# Minibinder mutations against a Bacillota shikimate kinase

Target shikimate kinase: MILSLIGMPGSGKTTLGRLVARELGWDFVDMDDAIQDMAGRTIPELFSQGEPVFRQWEARVCARLSSVDRPTVVACGGGVVLTPGNIDALKAGGPVLFLDRPLAHIAGDIDRSTRPLLRDGMDRLYQLYADRYSLYRAAGDAVIQNDATQEAAVAAILVYLKEEGIG

Starting 89-residue minibinder: QDILDDENLTPAERKERKKELEEAFDAVENILLAAAAAARERIEELEEEDDDDGGVGDEEREAAKRIYYLIVALLQENNKWRIKALAAI

Predicted structure:
Amino acid sequence: MILSLIGMPGSGKTTLGRLVARELGWDFVDMDDAIQDMAGRTIPELFSQGEPVFRQWEARVCARLSSVDRPTVVACGGGVVLTPGNIDALKAGGPVLFLDRPLAHIAGDIDRSTRPLLRDGMDRLYQLYADRYSLYRAAGDAVIQNDATQEAAVAAILVYLKEEGIG
Amino acid sequence: QDILDDENLTPAERKERKKELEEAFDAVENILLAAAAAARERIEELEEEDDDDGGVGDEEREAAKRIYYLIVALLQENNKWRIKALAAI
């Protein structure tokens, strides 16, 4: 049984995924970490060999995660939806939830964490969301808003799982 | 509009009402996606015109970008309202 979290970079998948896993007593997996562990290489190294190489490793990880022995929360990479077979594999293991976080909140965290968001960064963030929105919407079994506190988003995920008879 | 008393809905009627609401929010979503695509195309046109004409339309280009950002943000608001409306049924 897996619970997979998809959405934009910065949507809270890792942070909320860890919190949900702790509340359920489940394992937690970050998909990018699992890709690097399985490949024996960093993600930049994989992309230097070409994006299709990274996508092949991503697909292998999705297939493996669909059959894990222990209940697991998976924080997926932002581009996992670009390969349709990945979502099929994840759904074979359990529900896929689209975490939707206001783009202004994502932008604000970037500015706070390292340095001010450049104008091109805002344009890229909004364009990326618009480009991927239909894929996230189609892939997700439900949409979870991450527009308030972390506690509220965790509660919404737990309510979803309870209503579906999971966990 | 909707005249039904929610207290009297059967589980099947409630499911059908939720499906109808989902379809309405999907229709709005499709309109917003089409508007976003048109706004992006407009920004690209203004950038191409500026290259040809020497950059006179900076204010118009920035206004077009603000419209684009608003439309994309409305995709997010549509989902927020979808969740609230479905929970009310």

The site comprises a helical face of the target, bearing Tyr126, Tyr129 and Tyr133, and neighbouring strands and loops, including Asp100, Gln145 and Asp147. Two binder helices lie against it. Below, residues numbered under 90 are the binder's and higher numbers are the target's.

Structures and outcomes alike come from computation, not measurement. Each candidate is made from and compared with the running best, initially the starting design.

## Candidate 1

For Glu62→Lys with Ile83→Met, both in helix 2, predicted binding is lower. The charge reversal removes Glu62's salt bridge with target Arg119. Met83 still rests against Gln145 but loses isoleucine's contact with Val143. Either loss could be responsible.

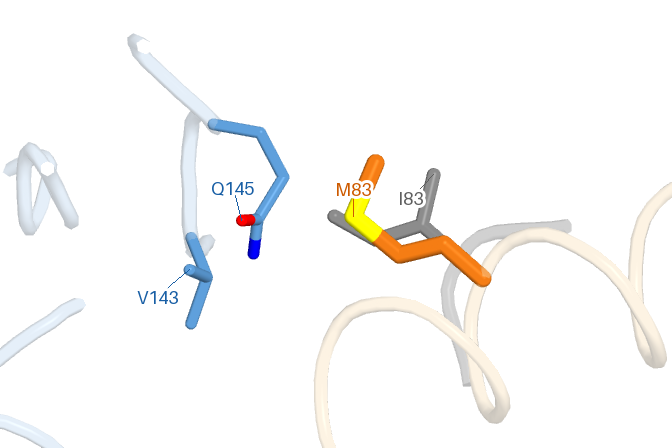
Ile83→Met beside Val143 and Gln145, with the old side chain gray, the new one orange and target residues blue. Here and below, any dashes link polar atoms that lie close in one sampled model; some don't hold up in repeat predictions, and the text doesn't count them.

## Candidate 2

With Asp26→Asn, Leu33→Val, Glu62→Gln and Lys80→Leu, predicted binding goes down sharply, and the binder cannot be placed reliably. Neutral side chains cannot preserve the salt bridges from Asp26 to Arg137, Glu62 to Arg119 and Lys80 to Asp147. Valine also shortens the side chain that meets Tyr133.

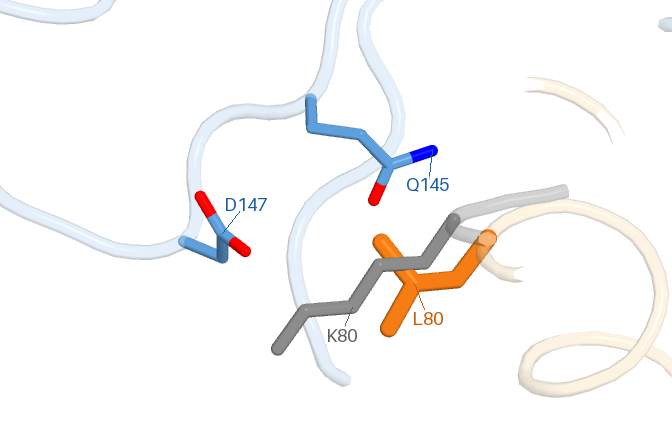
Lys80→Leu near target Gln145 and Asp147.

## Candidate 3

After Arg40→Lys and Asn79→Leu, modelled binding is far worse than that of the running best, with no dependable binding geometry. Lysine keeps the charge that pairs with target Asp131, whereas leucine cannot make Asn79's hydrogen bond to Tyr133. Chemistry therefore points more toward position 79, although neither mutation is tested alone.

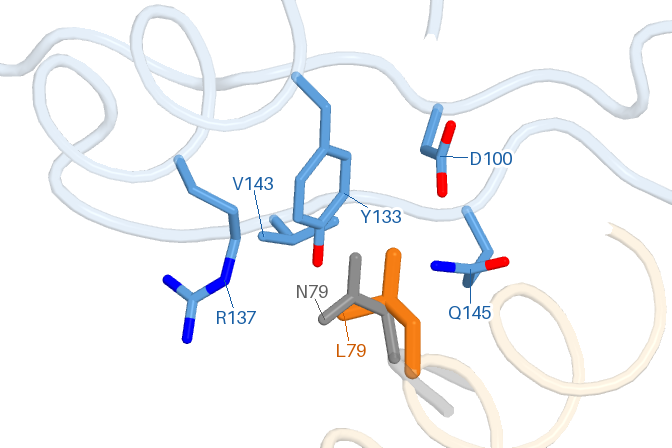
Asn79→Leu, overlaid on the earlier pose, near target Asp100, Tyr133 and Arg137.

## Candidate 4

For Leu33→Gln, Tyr69→Arg, Val72→Phe and Arg82→Thr, predicted binding is much lower, and the binder's position is uncertain. Leu33, Tyr69 and Val72 originally cover the target's tyrosines, so added polarity or bulk may disturb that fit. Any benefit from removing Arg82's positive charge beside target Arg137 is hidden.

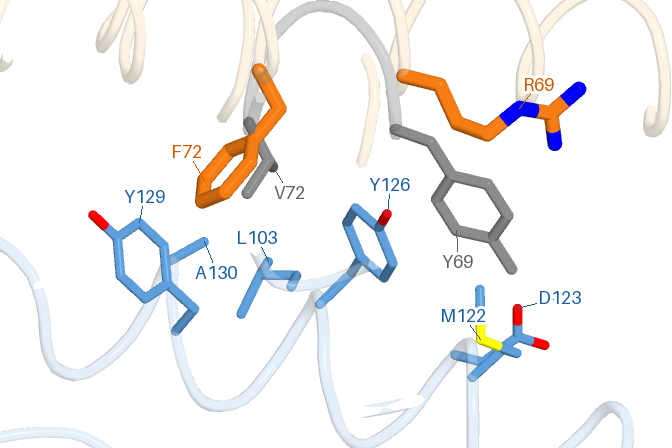
Tyr69→Arg and Val72→Phe, overlaid on the earlier pose, near target Asp123, Tyr126 and Tyr129.

## Candidate 5

With Tyr69→Leu, Gln76→Met, Asn79→Phe and Ile83→Ser, computed binding drops steeply, leaving no trustworthy arrangement. The first three replace hydrogen-bonding groups with nonpolar ones. Gln76 probably has the most to lose, since it bonds to target Asp100 and the backbone of Arg101 and Leu103.

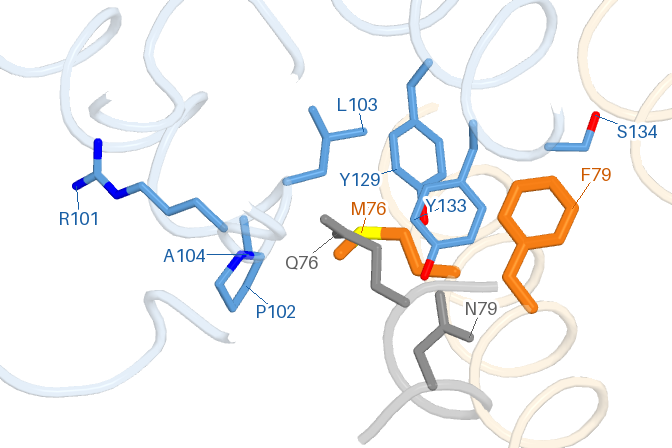
Gln76→Met and Asn79→Phe near target Arg101, Leu103, Tyr129 and Tyr133.

## Candidate 6

After Asp26→Ala, Tyr69→Arg, Val72→Ile and Lys80→Gln, predicted binding is far worse than that of the running best. Arg69 forms a salt bridge with Asp123 and stays against Tyr126, while Ile72 adds contact with Ala130. However, Ala26 loses the bridge to Arg137, and Gln80 gives up the bridge to Asp147, only grazing the target. These losses may outweigh the gains.

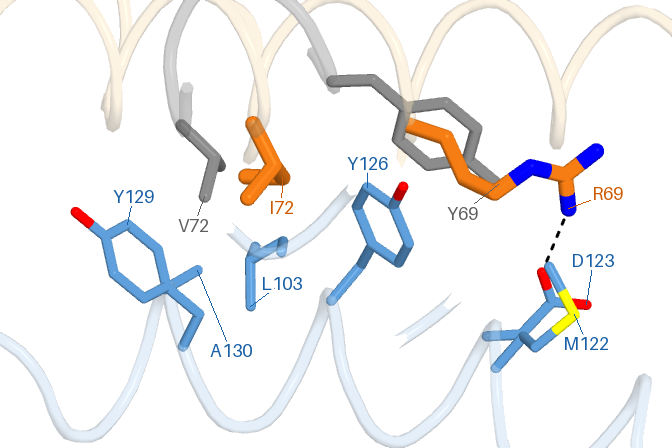
Val72→Ile and Tyr69→Arg near target Asp123, Tyr126, Tyr129 and Ala130.

## Candidate 7

For Glu22→Leu, Glu29→Ser, Val72→Ile and Asn79→Glu, expected binding is much lower, and the complex is poorly defined. Glu22 only brushes the target, but Glu29 engages both Tyr133 and Arg137, a span that short, neutral serine is unlikely to cover. Glu79 may also bring negative charge too near Asp100.

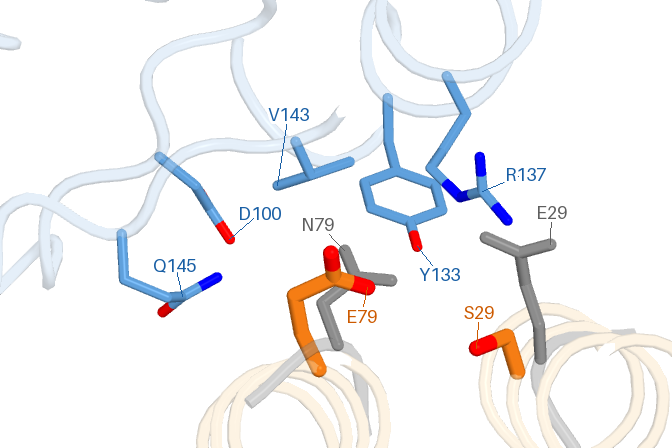
Asn79→Glu and Glu29→Ser, overlaid on the earlier pose, near target Asp100, Tyr133 and Arg137.

## Candidate 8

With Glu29→Met, Leu33→Ile, Arg40→Gln and Lys80→Glu, predicted binding falls heavily, and no reliable placement emerges. The mutations remove the charges that pair with target Arg137, Asp131 and Asp147, and Glu80 could repel the last of these. Isoleucine also reshapes the surface facing Tyr133.

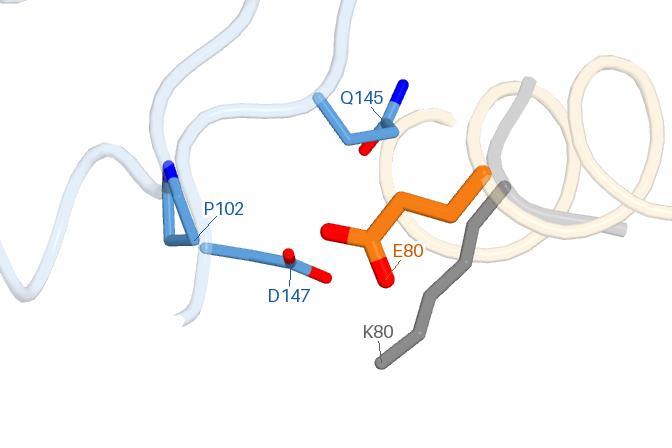
Lys80→Glu, overlaid on the earlier pose, near target Pro102, Gln145 and Asp147.

## Candidate 9

After Glu62→Asp, Tyr69→Asn, Leu75→Phe and Gln76→Arg, modelled binding is far worse than that of the running best, and the orientation is unresolved. Asp62 has less reach toward Arg119, and Asn69 lacks the ring that lies against Tyr126. The larger Phe75 and Arg76 may crowd Tyr129 and disrupt Gln76's hydrogen bonds.

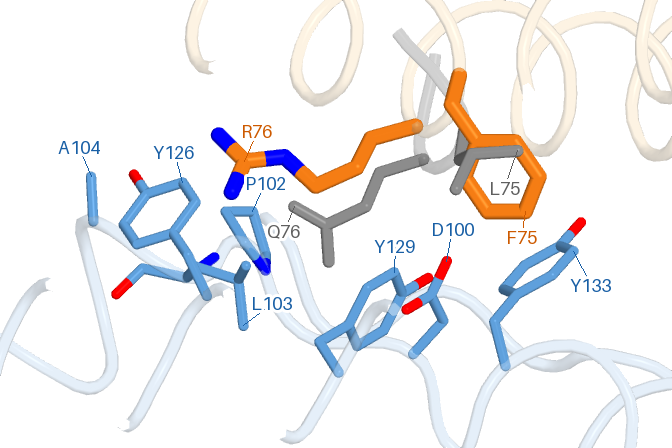
Gln76→Arg and Leu75→Phe, overlaid on the earlier pose, near target Asp100, Tyr129 and Tyr133.

## Candidate 10

For Glu29→Arg with Leu75→Ser, predicted binding is much lower, without a credible docked structure. Arginine puts a positive charge where glutamate pairs with target Arg137, and serine removes leucine's hydrophobic cover over Tyr129 and Tyr133. Both plausibly undermine the same patch.

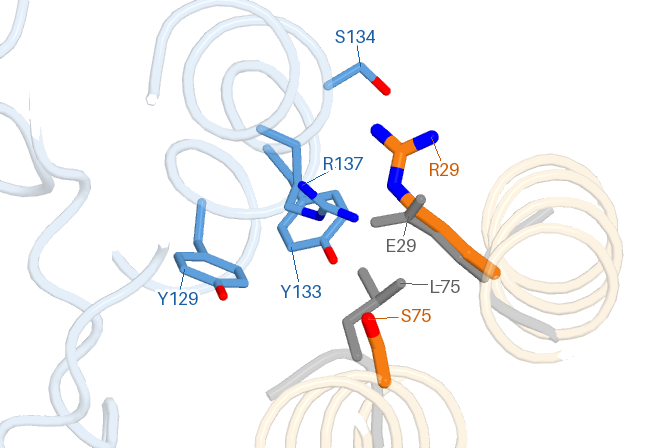
Glu29→Arg and Leu75→Ser, overlaid on the earlier pose, near target Tyr129, Tyr133 and Arg137.

## Candidate 11

With Arg17→Leu and Ile83→Thr, predicted binding goes up. Position 17 makes no lasting target contact either way. Threonine keeps isoleucine's branched shape and adds a hydroxyl, trading contact with Val143 for a hydrogen bond to Gln145. Nearby, Asn79 gains a hydrogen bond to Asp100 and Lys80 meets Gln145, although the Asp26–Arg137 and Leu33–Tyr133 contacts lapse.

Better polar pairing at the target's strands may explain the gain, but an indirect contribution from Leu17 cannot be excluded. Both mutations are carried forward.

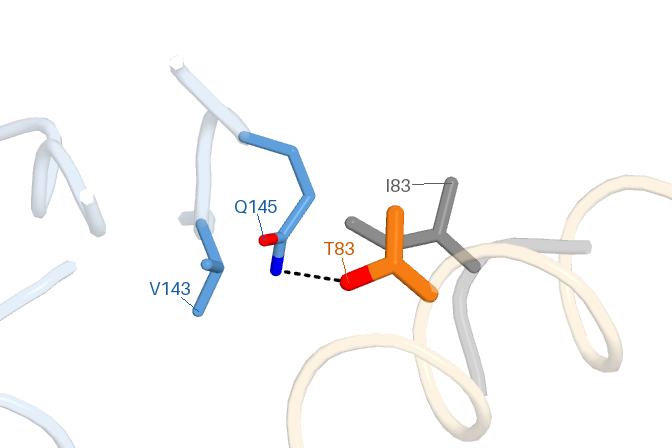
Ile83→Thr beside target Val143 and Gln145.

## Candidate 12

After Arg40→Lys, Leu74→Ala, Asn79→Leu and Thr83→Asn, predicted binding is worse than that of the running best. Lys40 keeps the Asp131 salt bridge but loses contact with Gln127, and position 74 stays off the interface. Leu79 touches Phe98, Val143 and its polar neighbours but forfeits hydrogen bonds to Asp100, Tyr133 and Arg137. Asn83 loses the hydrogen bond to Gln145. Added nonpolar contact apparently fails to compensate, even with Asp26's salt bridge restored.

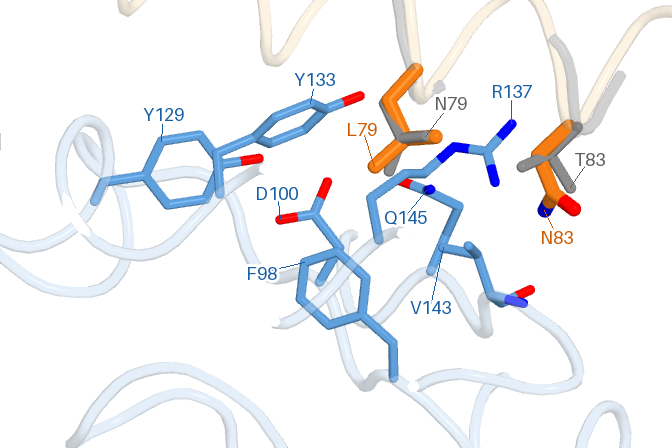
Asn79→Leu and Thr83→Asn near target Phe98, Asp100, Tyr133 and Gln145.

## Candidate 13

For Arg40→Lys with Asn79→Leu, now on the Leu17/Thr83 background, computed binding is much lower, and the binder's placement is unreliable. As in candidate 3, the loss of Asn79's hydrogen bonding is a plausible cause. The contacts do not explain why candidate 12, which includes both mutations, fares less badly.

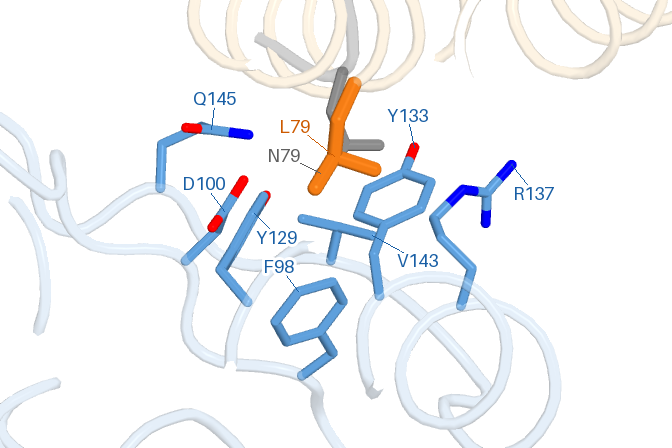
Asn79→Leu, overlaid on the earlier pose, near target Asp100, Tyr133 and Arg137.

## Candidate 14

With Ala24→Glu, Tyr68→Phe, Val72→Leu and Ala73→Glu, predicted binding rises. Phe68 retains contact with Tyr126 and Gln127, Leu72 retains Tyr126 and Tyr129, and both now reach Ala130. Glu73 lies against Tyr126 and hydrogen-bonds to it, where alanine made no stable contact. Glu24 stays clear of the target.

The Asp26–Arg137 and Leu33–Tyr133 contacts return, while Asn79 loses its bond to Asp100 and Thr83 sits less snugly against Gln145. Fuller coverage around Tyr126 is a likely explanation, though no mutation can be credited alone. All four are carried forward.

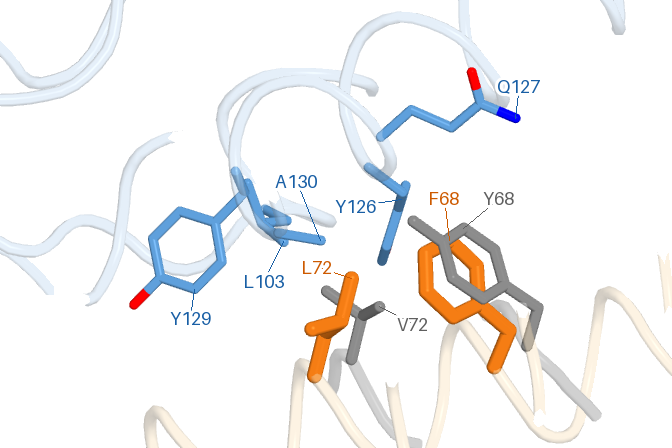
Val72→Leu and Tyr68→Phe near target Tyr126, Gln127, Tyr129 and Ala130.

## Candidate 15

After Glu49→Leu and Asn79→Leu, predicted binding is far worse than that of the running best, with no well-defined complex. Glu49 has no persistent target contact, so suspicion again falls on the lost hydrogen bond from Asn79 to Tyr133, this time with Arg40 intact.

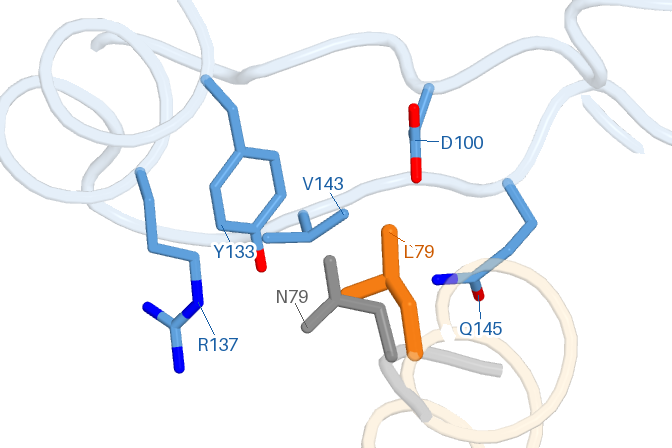
Asn79→Leu, overlaid on the earlier pose, near target Asp100, Tyr133 and Arg137.

## Final design and target preferences

Candidate 14 is the overall best, carrying Arg17→Leu, Ala24→Glu, Tyr68→Phe, Val72→Leu, Ala73→Glu and Ile83→Thr. Its interface is modelled with confidence, and its predicted binding is far better than the starting design's.

Final sequence: QDILDDENLTPAERKELKKELEEEFDAVENILLAAAAAARERIEELEEEDDDDGGVGDEEREAAKRIFYLILELLQENNKWRTKALAAI

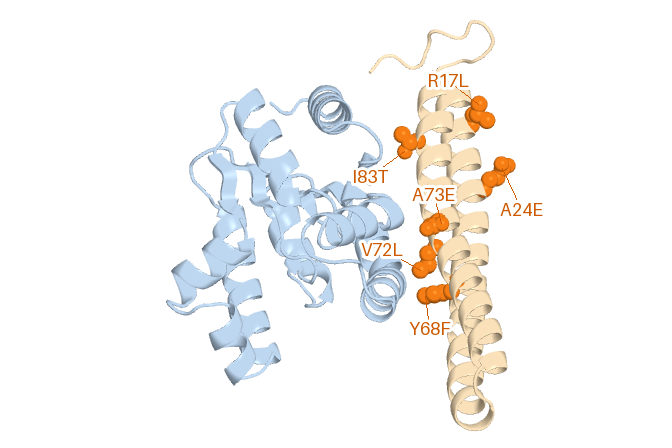
The final complex, with the target pale blue, the binder pale orange and side chains that differ from the start as orange spheres.

The predictions favor a hydrophobic cover over the target's tyrosines: aromatic rings at binder positions 68 and 69, and leucines at 33, 72 and 75. Beside it they favor hydrogen-bonding side chains: Glu73 for Tyr126, Gln76 for Asp100 and the nearby backbone, Asn79 for Tyr133, and Thr83 for Gln145. Complementary charges complete the interface, with Asp26 and Glu29 facing Arg137, Arg40 facing Asp131, and Lys80 facing Asp147.

They disfavor neutralizing or reversing those charges, replacing Gln76 or Asn79 with nonpolar residues, and making the hydrophobic cover polar. Because every candidate combines mutations, these preferences remain inferences, with the most repeated support for keeping Asn79.